# Editing a minibinder against a Rothia kristinae LTD domain-containing protein

The binder covered a patch of strands and loops on the target, an LTD domain-containing protein from Rothia kristinae. This surface mixed charged and polar side chains with valines, and the binder met it with its third and fourth helices. Nothing was measured in a lab: every structure and outcome here was computed.

Target: MEPMPFLYSRSLRTAAAAAALAVLIPAATMAPADAAVGKPVDIVKIRYDLPGNDGSGNRQYVQEFIQLRNVSGRPVNLTGYRVQDDGAKHTFAFPRNFVLGAGKTVEVHSGKGRATGSIQYWNTTSFVWNNDHDRATLRDGRGKVLETCGYVGTHAKGGATKTC

Starting binder: QNLTEKEQDKIIKEKFMEIIETGKMNEEEVKELVRKYGKERLERLFIEAIEELKKQKKKVSHAKKLMDAIDKFAKQQ

Co-folded model of the target and the binder:
Amino acid sequence: MEPMPFLYSRSLRTAAAAAALAVLIPAATMAPADAAVGKPVDIVKIRYDLPGNDGSGNRQYVQEFIQLRNVSGRPVNLTGYRVQDDGAKHTFAFPRNFVLGAGKTVEVHSGKGRATGSIQYWNTTSFVWNNDHDRATLRDGRGKVLETCGYVGTHAKGGATKTC
Amino acid sequence: QNLTEKEQDKIIKEKFMEIIETGKMNEEEVKELVRKYGKERLERLFIEAIEELKKQKKKVSHAKKLMDAIDKFAKQQ
Repeated sequence: MEPMPFLYSRSLRTAAAAAALAVLIPAATMAPADAAVGKPVDIVKIRYDLPGNDGSGNRQYVQEFIQLRNVSGRPVNLTGYRVQDDGAKHTFAFPRNFVLGAGKTVEVHSGKGRATGSIQYWNTTSFVWNNDHDRATLRDGRGKVLETCGYVGTHAKGGATKTC
Repeated sequence: QNLTEKEQDKIIKEKFMEIIETGKMNEEEVKELVRKYGKERLERLFIEAIEELKKQKKKVSHAKKLMDAIDKFAKQQ
């Protein structure tokens, strides 16, 4: 009979149960779980520069976006959540009763367009994200800062995205 | 002698401006700044440093080097 010795029970029992669950979660999916510590919604990325000529007009504006992900493991009501660029020159507020399902993403696009459960719009007549530098701030419905994500542009010809 | 938040910000911004313009960076010092003041505050000061250098018509050639270091050390927190 193996008594509950320090070495045996630690090596065999906890590793079998906990390690199997941890090992079954791919590294990429573990990264979102790690990001969930301390906040329910994460900034995934910012598409701040377009491929080719920058042009001006709604067709160009809507190609910029910031992507958010619900990392809480449960549906999150984003009522009053806000996204701001640097200095809060532009503020986007999620509509009342906007619910983002567990693990789901939503993109908030510059310019104007038809909103859906996965795509929202700043409703601007301009770009939001500066091509040379900017900083996003994500706030919850109480105004608490959940995350910031700053970038410096690379001036890449194929456009540019900051991974947060 | 405890510095006010505003005085701390000024010192950090001036350090960042030097790094952004010259590329001379002490990585251990930046790591300690991230640990002590956090990513959010340093990102704000980083952006302010860029804006100030541009107002002064100075180079911002090494801005990405500094932003990458801040990102790296924040992920180690």

## Round 1: D71N

The binder's Asp71, on helix 4, formed a salt bridge with the target's Lys162. Relative to the running best, D71N made a much poorer predicted binder. The variant could not be placed reliably, suggesting that the bridge mattered: asparagine keeps the shape but lacks the charge.

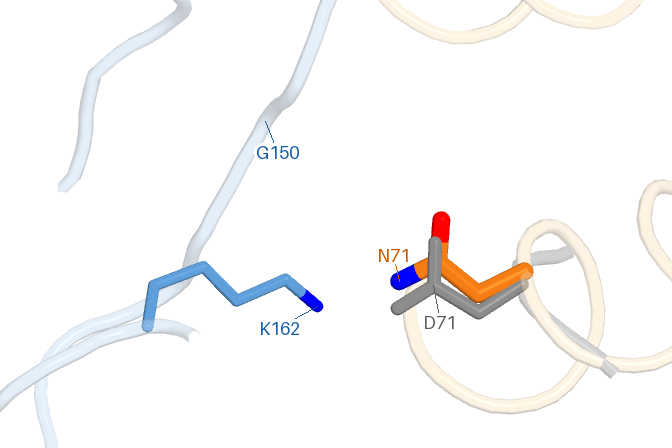
D71N near the target's Gly150 and Lys162, with the old side chain gray, the new one orange and target residues blue. The close-ups each come from a single predicted structure, whose polar contacts are dashed; the discussion ignores those that don't recur across predictions.

## Round 2: K39V+F46Y

On helix 3, Lys39 grazed the target's Thr148 and Phe46 rested against its Val152. Checked in silico, K39V+F46Y looked like a large downgrade. Its position on the target was uncertain, and either edit could have been responsible.

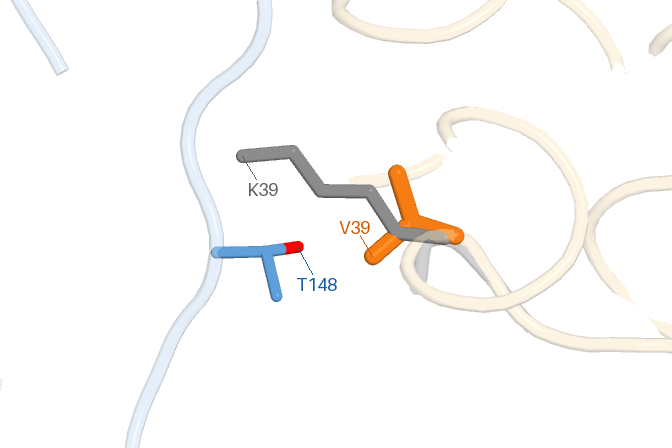
K39V, overlaid on the earlier pose, near the target's Thr148.

## Round 3: E43R+M67V

Glu43, on helix 3, hydrogen-bonded to the target's Thr148 and Gly150 backbone and touched Cys149; Met67, on helix 4, covered Gly150. Versus the running best, the variant was predicted to be far weaker. No dependable pose emerged. Reversing the charge or shortening the methionine could have disrupted these contacts.

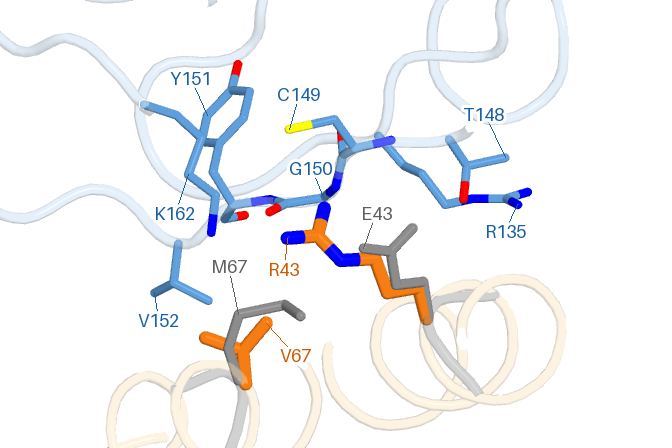
E43R+M67V, overlaid on the earlier pose, near the target's Arg135, Thr148, Gly150 and Val152.

## Round 4: E40D+M67F

Glu40, on helix 3, leaned on the target's Val145 and Thr148, and Met67 on its Gly150. Scoring E40D+M67F suggested much poorer binding. The pose was unreliable; perhaps aspartate reached too little, or the rigid ring fitted badly.

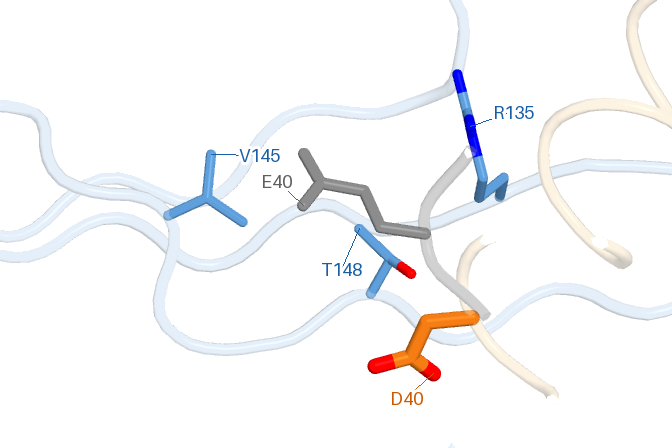
E40D near the target's Arg135, Val145 and Thr148.

## Round 5: K39Q+F46M

Lys39 brushed the target's Thr148, while Phe46 met its Val152. Relative to the running best, K39Q+F46M made a poorer predicted binder. The pose shifted: Gln39 held no lasting contact, Met46 only skimmed Val152, Met67 reached that valine, and Glu43 left Cys149. Looser packing at position 46 may have contributed.

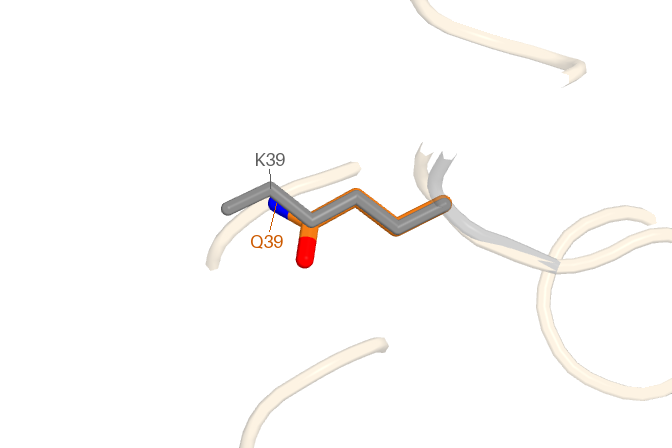
K39Q, with the old binder overlaid on the new pose and no target residue close enough to draw.

## Round 6: E51L

Glu51, on helix 3, lightly touched the target's His133. Checked in silico, E51L looked like a downgrade. The binder's placement became uncertain, which so faint a contact did not explain.

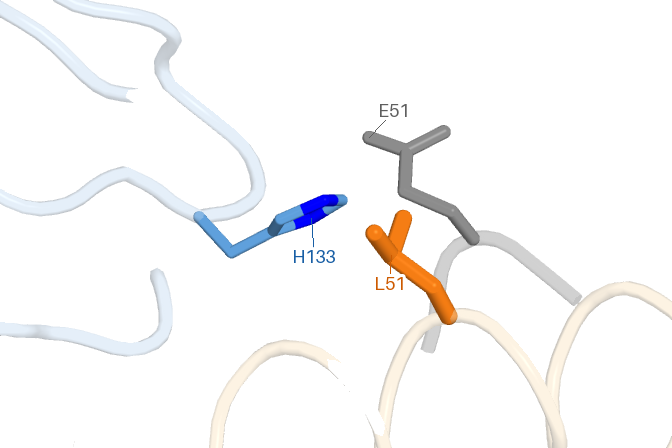
E51L near the target's His133.

## Round 7: E40I

Glu40 lay against the target's Val145 and Thr148 without a salt bridge. Versus the running best, the E40I variant was predicted to be stronger, and it was carried forward. Ile40 kept the Thr148 contact. A nonpolar side chain plausibly suited this uncharged spot better than a carboxylate, which is costly to strip of water.

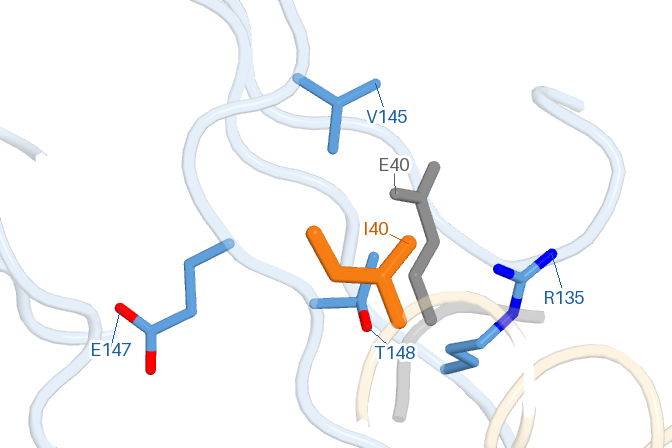
E40I near the target's Arg135, Val145, Glu147 and Thr148.

## Round 8: R44Q+E51S

Arg44, on helix 3, pressed against the target's Arg135, and Glu51 sat near its likewise negative Asp86. Scoring R44Q+E51S suggested much poorer binding. Gln44 touched and hydrogen-bonded to Arg135, while Ser51 grazed His133. Removing like-charge pairings should have helped, so the contacts left this result unexplained.

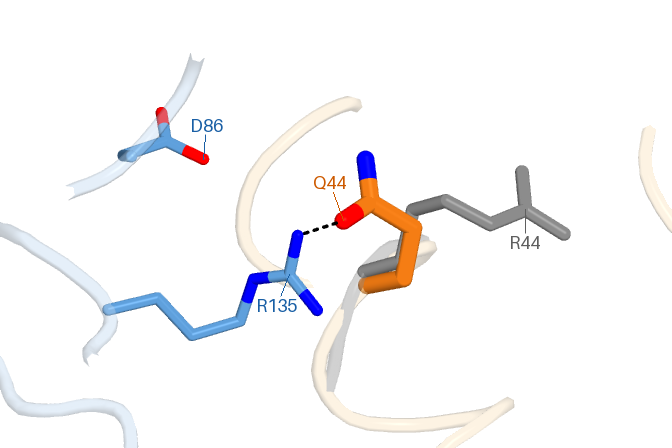
R44Q near the target's Asp86 and Arg135.

## Round 9: E18R+R44D

Glu18, on helix 1, had no regular target contact; Arg44 still faced the target's Arg135. Relative to the running best, E18R+R44D made a better predicted binder, and both edits were kept.

Arg18 stayed off the interface, while Asp44 formed a salt bridge with Arg135. Glu43 also bridged to Arg135, leaving the target's Cys149 and Gly150, and Lys39 hydrogen-bonded to its Thr148 backbone. Turning repulsion into attraction was the likely reason, although R44D was never tested alone.

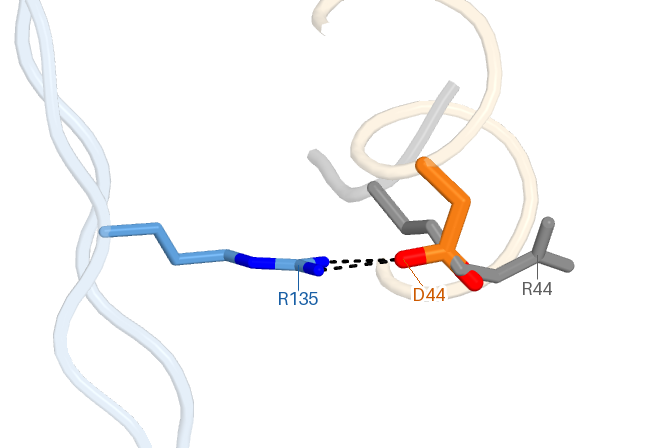
R44D near the target's Arg135.

## Round 10: E43D

Glu43 now lay along the target's Arg135, forming a salt bridge, and hydrogen-bonded to Thr148. Checked in silico, E43D looked like a large downgrade. Asp43 kept only the hydrogen bond, apparently being too short to serve both partners. On helix 4, Lys64 also lost the target's Val152 and Thr154, and Met67 its Gly150.

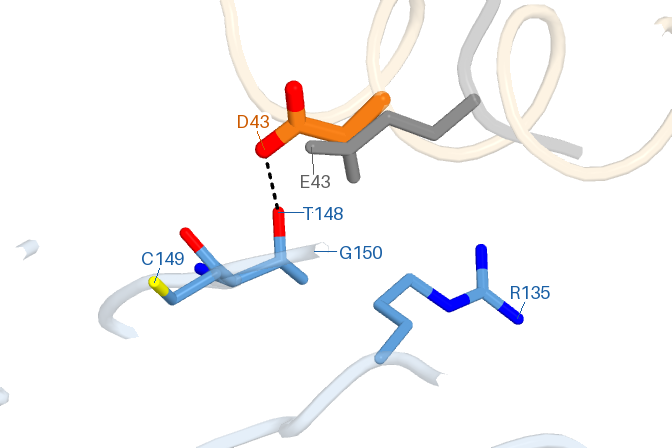
E43D near the target's Arg135, Thr148, Cys149 and Gly150.

## Round 11: M67F+D71M

Met67 covered the target's Gly150 and Val152, and Asp71 paired with its Lys162. Versus the running best, this variant was predicted to be far weaker. It found no reliable placement. Losing the acid may have sufficed, as in round 1, though Phe67 could have contributed.

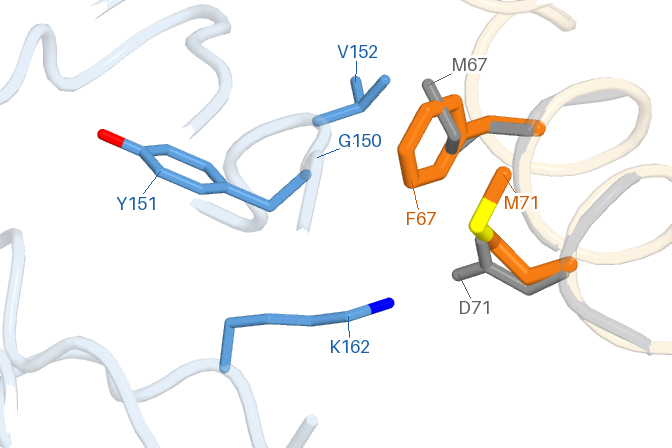
M67F+D71M, overlaid on the earlier pose, near the target's Gly150, Val152 and Lys162.

## Round 12: E43K+F46A

Glu43 engaged the target's Arg135 and Thr148, and Phe46 its Val152. Scoring E43K+F46A suggested much poorer binding. The pose was left in doubt. Lysine would be expected to repel Arg135, and alanine to leave Val152 less covered.

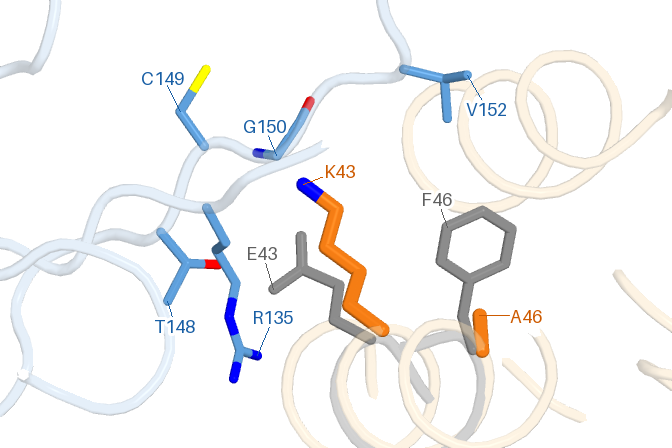
E43K+F46A, overlaid on the earlier pose, near the target's Arg135, Thr148 and Val152.

## Round 13: F46W

Phe46 sat against the target's Val152. Relative to the running best, F46W made a much poorer predicted binder. Trp46 touched both Tyr151 and Val152, but the binder's Ala63 lost Val152, Lys64 lost Thr154, and Glu51 lost a hydrogen bond to His133. The larger ring may have pushed helix 4 away.

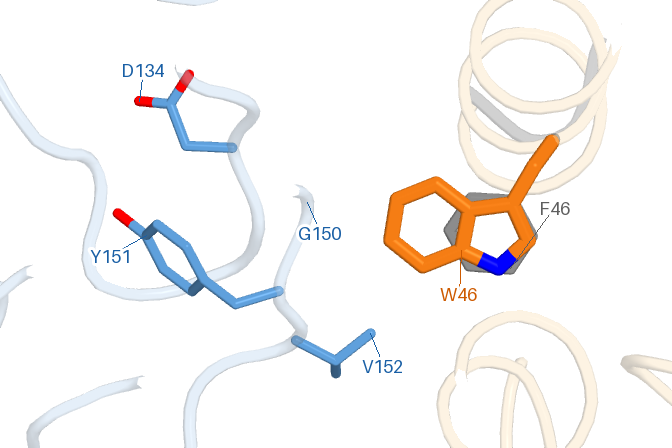
F46W near the target's Gly150, Tyr151 and Val152.

## Round 14: D44W+I50D

Asp44 bridged to the target's Arg135, and Ile50, on helix 3, rested on its His133. Checked in silico, D44W+I50D looked like a large downgrade. No trustworthy pose resulted. Either removing the bridge or putting a charge into a nonpolar contact could account for this.

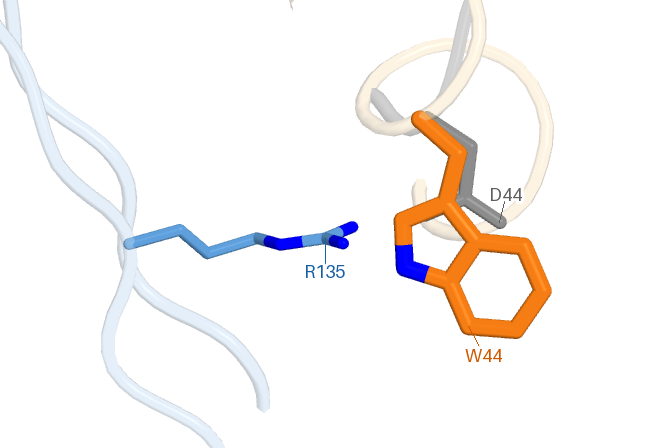
D44W, overlaid on the earlier pose, near the target's Arg135.

## Round 15: I50L+D71E

Ile50 touched the target's His133, and Asp71 paired with its Lys162. Versus the running best, the I50L+D71E variant was predicted to be stronger, and both edits were retained. Leu50 and Glu71 kept the same partners. Better reach or helix stability might have helped, since both residues favor helices more than their predecessors, but neither edit could be credited separately.

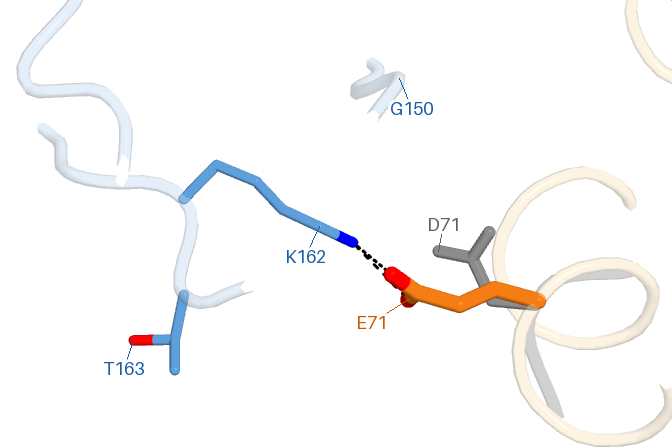
D71E near the target's Gly150, Lys162 and Thr163.

## Round 16: I40L+K64F

Ile40 contacted the target's Val145 and Thr148, while Lys64 lay across its Val152 and Thr154. Scoring I40L+K64F suggested much poorer binding. Leu40 kept its partners, but Phe64 only brushed its own. The ring perhaps fitted worse than flexible lysine, though I40L could also have mattered.

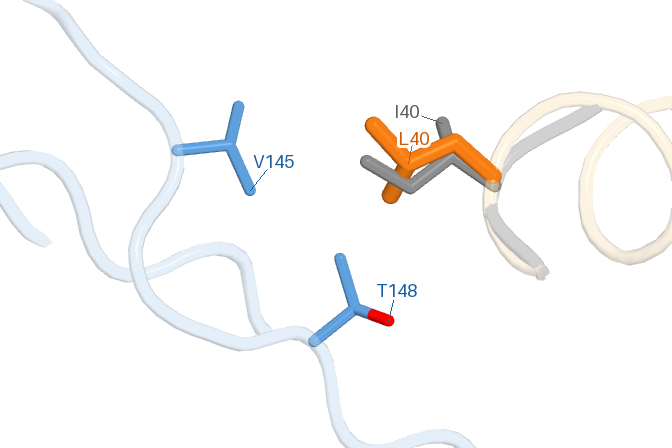
I40L near the target's Val145 and Thr148, with the old binder overlaid on the new pose.

## Round 17: E43L+E51D

Glu43 held the target's Arg135 and Thr148, and Glu51 lay near its Asp86. Relative to the running best, E43L+E51D made a much poorer predicted binder. Its placement was unreliable. Leucine can form neither a salt bridge nor a side-chain hydrogen bond, a plausible cause, though E51D was not isolated.

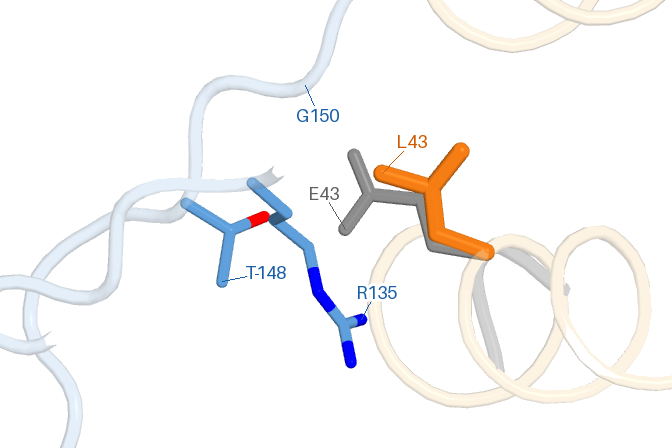
E43L, overlaid on the earlier pose, near the target's Arg135, Thr148 and Gly150.

## The final design

The best design came from round 15 and carried E18R+E40I+R44D+I50L+D71E. It was predicted to bind far better than the start, with a confidently modelled interface.

Final binder: QNLTEKEQDKIIKEKFMRIIETGKMNEEEVKELVRKYGKIRLEDLFIEALEELKKQKKKVSHAKKLMDAIEKFAKQQ

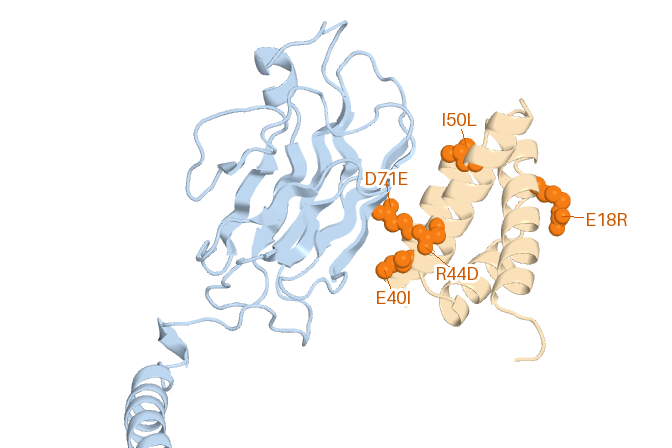
The final complex, with the target pale blue, the binder pale orange and side chains changed from the start as orange spheres.

## What this target wants

The predictions favored acids facing the target's positive charges: binder Glu43 and Asp44 at Arg135, and an acid at position 71 at Lys162. Position 43 appeared to need glutamate's length too. The binder's Lys54 bridged to the target's Asp132, while Lys39 and Lys75 hydrogen-bonded to the backbone of its Thr148 and Cys164.

Elsewhere, the predictions favored closely fitted nonpolar contacts: binder Ile40 on the target's Val145 and Thr148, Leu50 on His133, and Phe46, Ala63, Lys64's chain and Met67 around Val152.

They argued against neutralizing position 71, shortening Glu43 or enlarging Phe46 to tryptophan. Paired edits also cautioned against positive charge facing Arg135 and aromatic rings at positions 64 and 67. Every variant replacing Glu51 fared worse despite the target's nearby Asp86, so an apparent charge clash alone was a poor guide.